The starting design is a 69-residue, three-helix minibinder set against a barstar family protein from Actinomycetes. All structures here are predicted, and every change in binding is a computational model's assessment of them, not a measurement.

Target sequence: MWLALVRDSGCGPSRPVQPPGRTFHLDGRHATEAAGFWCALGEAVNGPGGYFGCNLDALDDCLGGGFGATAPFTLAWHASHVARRHLGNLISPWDGRFHNYFDKILKVFADHRIEVLLR

Starting binder: SAEDRRFRAVLIRSRRAAEALRRAGNPNLEATFKFLIANLVDSLDPGDRRQARLFARHLNALLYRVFGN

Co-folded model of the target and the binder:
């Protein structure tokens, strides 16, 4: 009842869940910050304005299913050198030291059997 | 129920956040909130509460990151 009113009041579109075995294309040209990467990943999986995580824990959740893509799938990451350079040296909130966020992203994908093709 | 009240609260806060982001000229983050709202609503009708809890958790995480609640 009130859910219909929420939909009618201008909620964005939901995206159908994609079957496993898909290849998604991530445009890495603007992944100069973590937010840029998450925006590009969301667009790759769920289209413009789409969402597929906003941090590493959220990505782990998304890869468990129900957020638009079903593992296993392939991620063709174009211009991946941009994120490799810009996200390879981020300050950790745990200890204030630099860490390789790019490598951490790759590890989360690998843990979920996502084949990442770095282009 | 208490869980229904929590879902409603998350939806209300998230709709306010999307409107605030629209007025602040942040269309990418506005669209992200709208996407998650739609998926939470879809999960509640037809009643997949596990999926609804996941979307609500992600909305709460975004609300905290953007507004520090």
């Amino acid at each position: 009842m009130w859910l219909a009113l929420v939909r009618d009041s201008g909620c964005g579109p939901s995206r159908p869940v994609q079957p496993p075995g898909r290849t998604f294309h991530l445009d890495g040209r603007h992944a100069t910050e973590a937010a840029g990467f998450w925006c590009a990943l969301g667009e790759a999986v769920n289209g413009p304005g789409g969402y597929f995580g906003c941090n590493l824990d959220a990505l782990d959740d998304c890869l468990g299913g129900g957020f638009g893509a079903t593992a296993p799938f392939t991620l063709a990451w174009h211009a991946s050198h941009v994120a490799r350079r810009h996200l390879g040296n981020l300050i950790s909130p745990w200890d204030g030291r630099f860490h390789n966020y790019f490598d951490k992203i790759l590890k989360v994908f690998a843990d979920h059997r996502i084949e990442v093709l770095l282009r | 129920s208490a869980e229904d009240r929590r879902f409603r609260a998350v939806l209300i806060r998230s709709r306010r956040a999307a409107e605030a982001l629209r007025r602040a000229g942040n269309p990418n983050l506005e669209a992200t909130f709208k996407f998650l709202i739609a998926n939470l609503v879809d999960s509640l009708d037809p009643g997949d509460r596990r999926q609804a809890r996941l979307f609500a958790r992600h909305l709460n995480a975004l609300l905290y990151r953007v507004f520090g609640n």

Binder helix 1 lies by the target's N-terminal stretch, with R8 and L11 against target W2. Helix 2 runs through the middle of the interface: its T32, F35 and L36 gather around target Y51, while V41 and D42 reach target R7. Helix 3 sets L54 and F55 against target F67, R57 and H58 against target D61, and L62 against target C54. Each trial makes one replacement in the parent, meaning the best design so far.

## Trial 1: D42→S

With D42→S, predicted binding is weakened relative to the parent. On helix 2, D42 forms a salt bridge with target R7 and a hydrogen bond to target S14. Serine is shorter and uncharged, so losing the charge pair is a likely cause, though the variant has no reliable pose to confirm it. D42 stays.

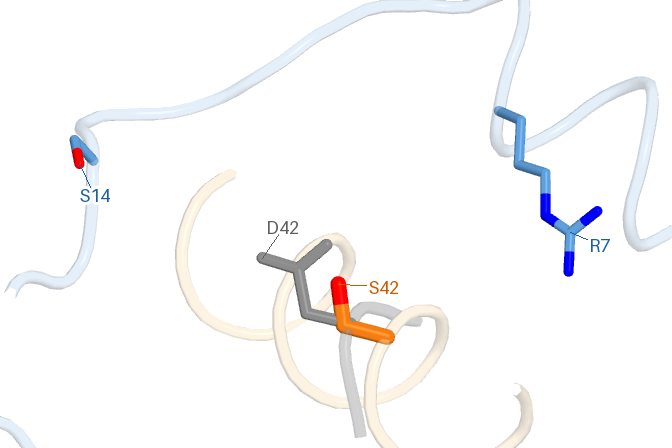
D42→S beside target R7 and S14, with the old side chain in gray, the new one in orange and target residues in blue. Only one of the repeated predictions is pictured each time, with dashes for its possible hydrogen bonds; the text goes by what most predictions agree on, which may be fewer bonds.

## Trial 2: L44→A

Where L44→A is made, the binder's predicted affinity drops sharply. L44 sits at the end of helix 2 and rests against target L3. The alanine variant cannot be placed with confidence, but a methyl group would presumably fall short of that hydrophobic contact and might also support the binder's own fold less well.

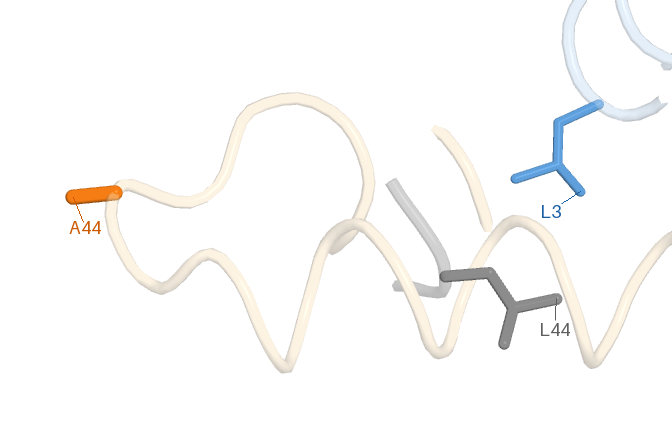
L44→A near target L3, with the variant laid onto the parent's pose.

## Trial 3: R15→I

The modelled interaction between the target and the R15→I variant suffers badly. Binder R15 reaches from helix 1 to hydrogen-bond with target S9. Isoleucine has neither the length nor a side-chain donor for that bond, which may explain the loss, although how this variant sits is uncertain.

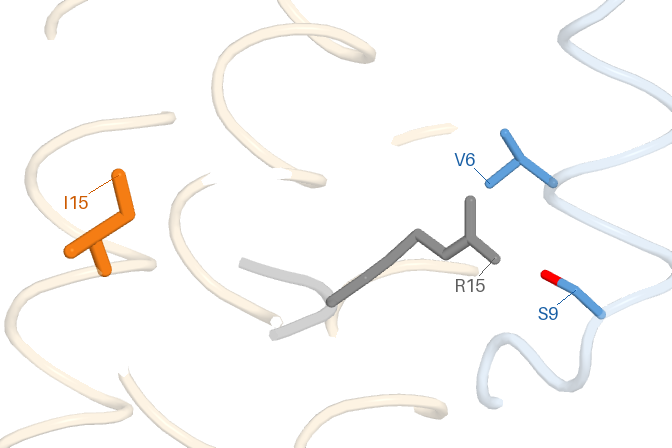
R15→I overlaid on the parent's pose, with target V6 and S9.

## Trial 4: L36→F

Once L36→F is made, the computed interaction is severely undermined. L36 is one of the helix 2 residues nestled against target Y51. Phenylalanine keeps the position hydrophobic, but its larger, rigid ring may not fit the space leucine occupies. No dependable pose emerges, so crowding remains an inference.

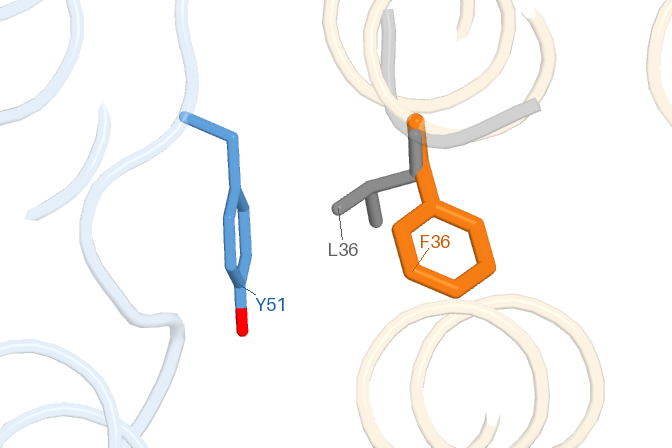
L36→F next to target Y51, superimposed on the parent's pose.

## Trial 5: D45→K

Introducing D45→K lowers the binder's predicted affinity. D45 lies in the loop after helix 2 and only grazes target L3 and R7. The variant's placement is unresolved, but reversing the charge would put a lysine near the target's arginine, plausibly turning a mild attraction into repulsion.

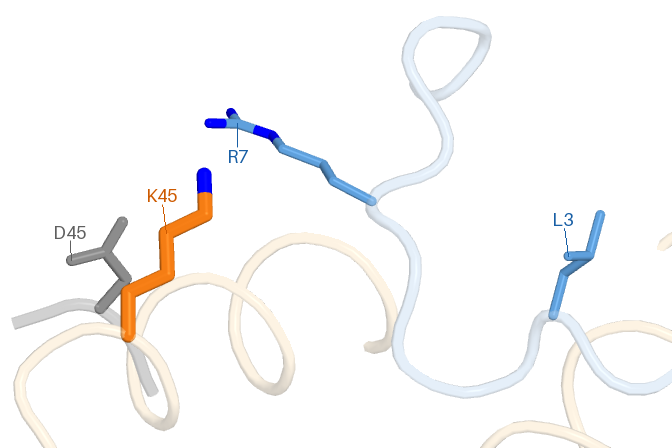
D45→K with target L3 and R7.

## Trial 6: L36→A

With L36→A present, the binder's hold is expected to loosen greatly. Alanine removes most of the side chain that meets target Y51, and the model finds no convincing arrangement for the complex. Since both a larger and a smaller hydrophobic residue fare poorly, this site appears to depend on leucine's size and shape.

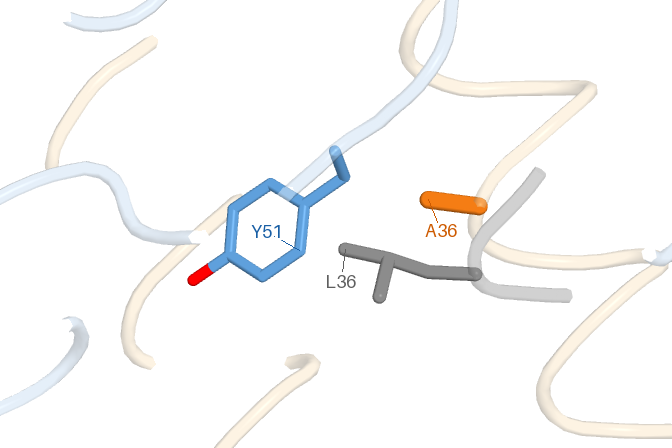
L36→A and target Y51, shown in the parent's pose.

## Trial 7: K34→T

For K34→T, predicted binding is much weaker than the parent's. K34, on helix 2, lies against target G12, and their backbones share a hydrogen bond. Threonine could in principle keep such a bond, but its β-branched side chain is less comfortable in a helix and may disturb the local geometry. There is no trustworthy pose to check this against, and the starting design remains the parent.

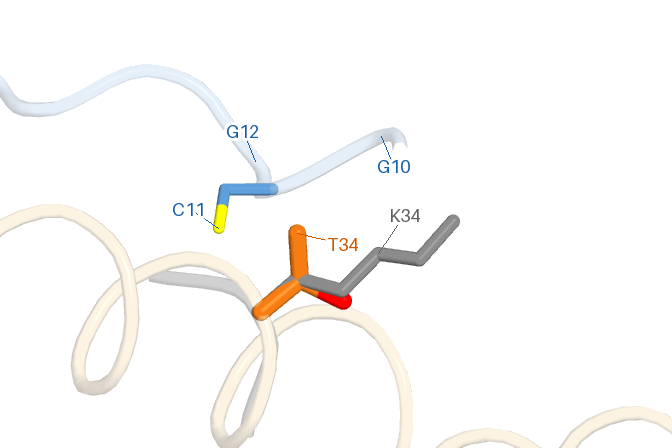
K34→T laid onto the parent's pose beside target G10, C11 and G12.

## Trial 8: R65→E

Where R65→E is made, predicted affinity climbs steeply. The arginine on helix 3 only brushes target C54, whereas glutamate settles against C54 and hydrogen-bonds to N55 in the same target loop. A shorter side chain that can accept a bond from the asparagine amide seems to suit this spot, even though binder A38 loses contact with target S14. This variant becomes the parent.

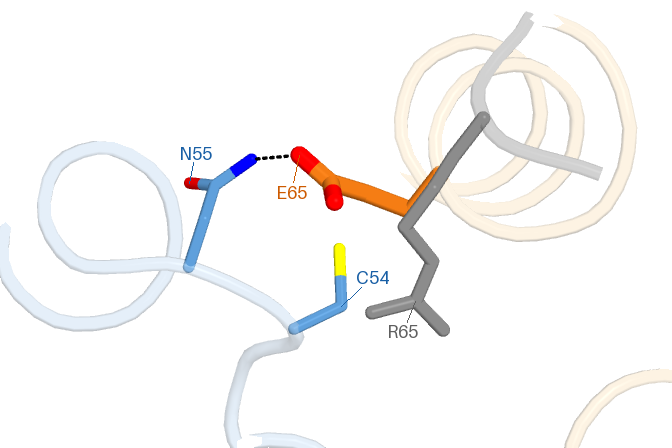
R65→E with target C54 and N55.

## Trial 9: L62→A

The predicted interaction with the L62→A variant suffers heavily. L62, a helical turn from E65, presses against target C54, which alanine scarcely reaches. The backbone hydrogen bond between binder K34 and target G12 registers in this variant, but apparently cannot make up for the lost hydrophobic cover over the cysteine.

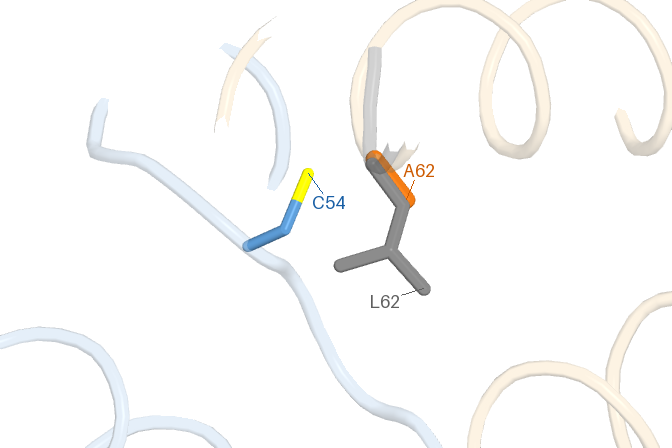
L62→A beside target C54.

## Trial 10: E65→L

Once E65→L is made, the modelled interaction is strongly undermined. Leucine cannot form the hydrogen bond to target N55 and makes only glancing contact with C54, although binder A38 regains target S14. Together with the arginine result, this suggests that position 65 benefits from a well-placed acceptor more than from bulk. E65 is kept.

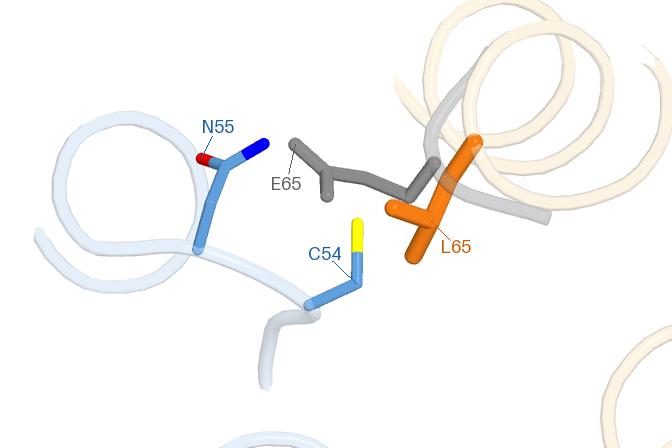
E65→L with target C54 and N55.

## Trial 11: N28→F

Introducing N28→F greatly lowers computed affinity. N28, at the start of helix 2, rests on C39 in a target helix, while phenylalanine finds no lasting contact with the target. The ring is probably too bulky or rigid for this edge of the interface. Added packing of binder E65 against target N55 does not rescue it.

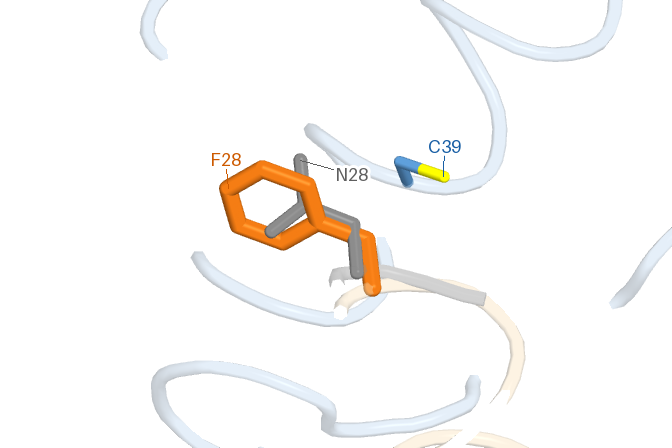
N28→F near target C39.

## Trial 12: N28→M

With N28→M in place, the binder's hold is expected to stay about the same. Methionine trades asparagine's packing against target C39 for light touches on C39, E43, P48 and G49, and the backbone bond from binder K34 to target G12 appears. A flexible chain seems to be accommodated where a ring is not, but with no clear gain the parent stays.

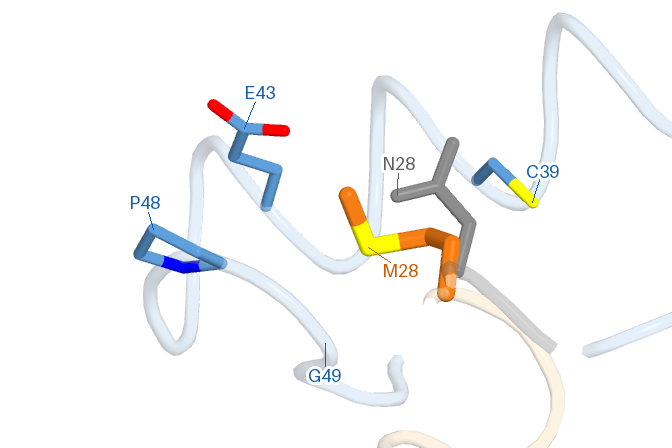
N28→M among target C39, E43, P48 and G49.

## Trial 13: V41→D

With V41→D, predicted binding is far weaker than the parent's. V41, on helix 2, sits against target V6 and R7 and makes a backbone hydrogen bond to R7. Aspartate holds none of these contacts and the binder shifts, with R8 and L11 leaving target W2 and N28 leaving target C39. A charge held close to the backbone may be hard to accommodate at this largely nonpolar patch.

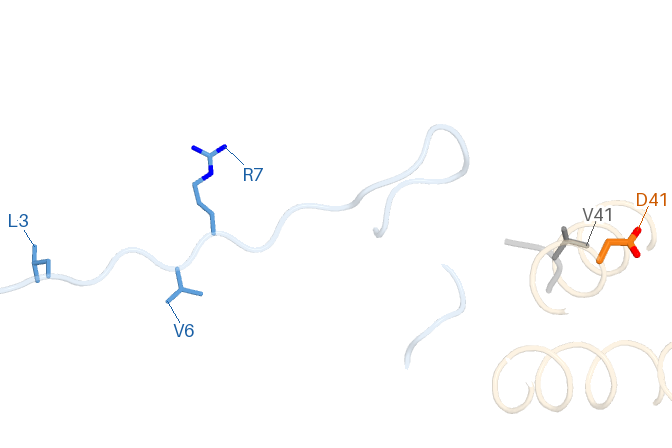
V41→D with target L3, V6 and R7.

## Trial 14: N28→Q

Where N28→Q is made, predicted affinity rises. Glutamine itself only skims target C39, E43 and G49, and the new contacts lie further along helix 2. Binder T32 hydrogen-bonds to the backbone of target G49, K34 makes its backbone bond with target G12, and A38 meets target S14. A flexible, slightly longer polar side chain may let the helix seat better. Q28 joins E65 in the parent.

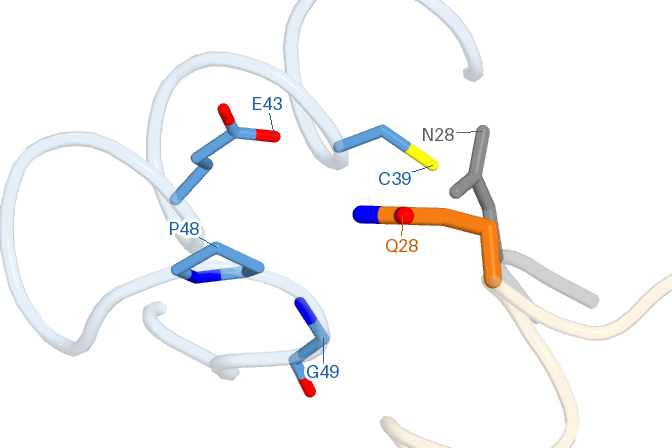
N28→Q among target C39, E43, P48 and G49.

## Trial 15: L36→P

The computed interaction with the L36→P variant suffers severely, and no clear binding pose is found. Proline lacks leucine's reach toward target Y51, and without a backbone NH it probably distorts the middle of helix 2 as well. That could also displace binder T32 and F35, which meet the same tyrosine.

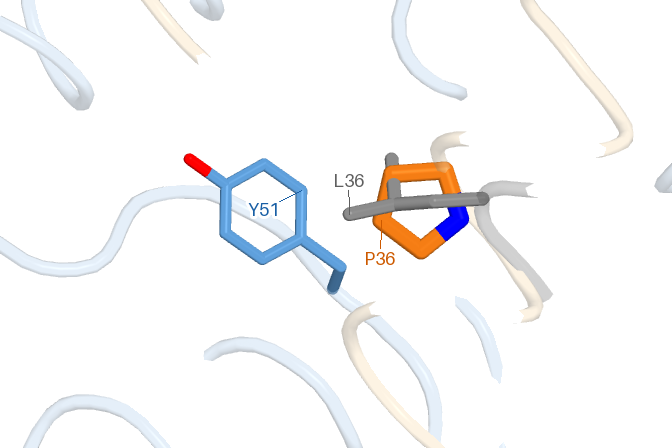
L36→P by target Y51, overlaid on the parent's pose.

## Trial 16: F7→R

Once F7→R is made, the predicted interaction is weakened. Binder F7, on helix 1, has only marginal contact with target W2, and the arginine finds no stable partner. Elsewhere, binder R15, K34 and A38 lose contacts with target V6, G12 and C11, respectively. The phenylalanine may therefore act indirectly, helping to position helices 1 and 2.

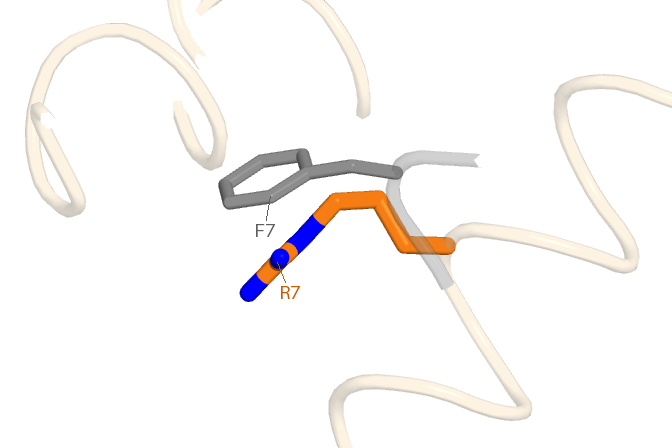
F7→R on the binder, with no target residue close enough to draw.

## Trial 17: V41→E

Introducing V41→E leaves predicted affinity about where it is. Glutamate gives up valine's contacts with target L3, V6 and R7, and helix 1 loses its packing against target W2 and V6. The contacts do not explain why this costs so little. Glutamate's extra length may let its charge reach solvent more easily than aspartate's, though the two are tested in different parents. V41 stays.

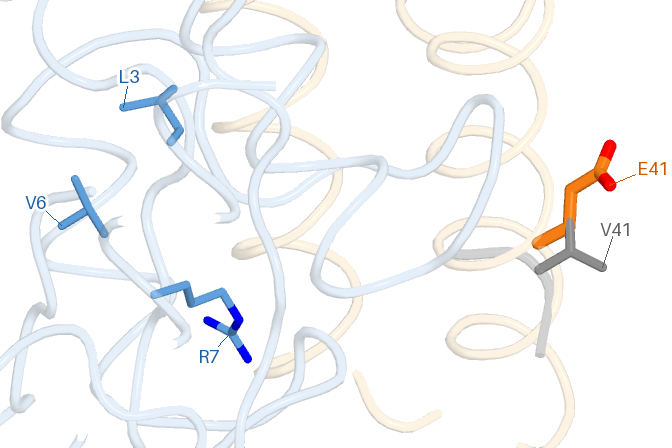
V41→E with target L3, V6 and R7.

## Trial 18: L63→H

With L63→H present, the binder's hold is expected to tighten. Neither residue at this helix 3 position makes sustained contact with the target. Binder R15 also loses its hydrogen bond to target S9, and K34 loses its contacts with target C11 and G12. These changes do not account for the gain, which could reflect how the binder's own helices pack. H63 is carried forward.

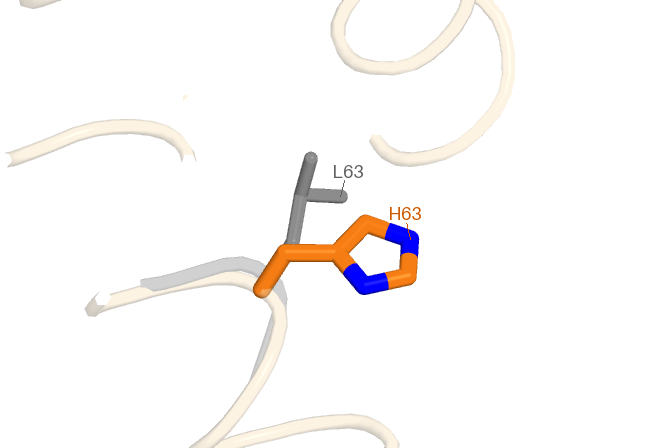
L63→H on the binder, with no target residue near enough to show.

## Trial 19: H58→F

For H58→F, predicted binding falls far below the parent's. H58, on helix 3, hydrogen-bonds to target Y51 and D61 while fitting among those residues, A58 and F67. Phenylalanine offers a ring but no nitrogens for either bond. The variant's pose is uncertain, but the loss of those polar links is the likely reason, and H58 is kept.

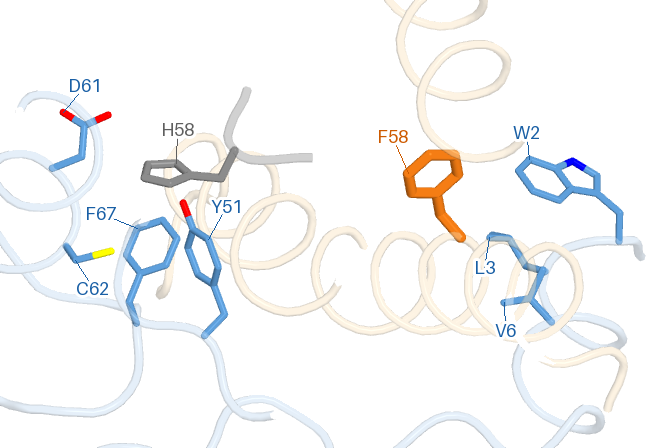
H58→F laid onto the parent's pose, with target residues including Y51, D61, C62 and F67.

## The resulting design

The best design overall is the one from trial 18, carrying N28→Q/L63→H/R65→E. It is predicted to bind far better than the start, and its interface is modelled with confidence.

Final binder: SAEDRRFRAVLIRSRRAAEALRRAGNPQLEATFKFLIANLVDSLDPGDRRQARLFARHLNALHYEVFGN

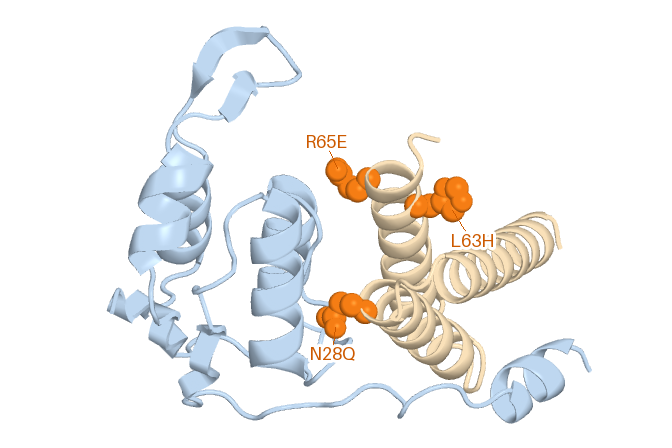
The final complex, with the target in pale blue, the binder in pale orange and the side chains of N28→Q/L63→H/R65→E as orange spheres.

## What this target wants

The predictions favor a binder built around target Y51 and D61. That means leucine at binder position 36, where larger, smaller and helix-breaking replacements all cost heavily, and histidine at 58 to combine packing with hydrogen bonds. Binder T32 and F35 also surround the tyrosine, R57 pairs with target D61, Q51 bonds to the backbone of target G66, and L54 and F55 cover target F67, although none of these is tested by replacement.

At the target's C54 and N55 loop, the model prefers leucine's hydrophobic reach at binder position 62 and glutamate as an acceptor at 65. Near target R7 it favors aspartate at 42 and 45. Position 28 does best with flexible, polar glutamine, and histidine is preferred to leucine at 63 for reasons the interface does not reveal.

The predictions also favor keeping binder F7, R15, K34 and L44, even though they are not among the final design's firm contacts. They argue against phenylalanine at 28, 36 or 58, trimming the contacting leucines to alanine, lysine at 45, and aspartate at 41, where glutamate is tolerated.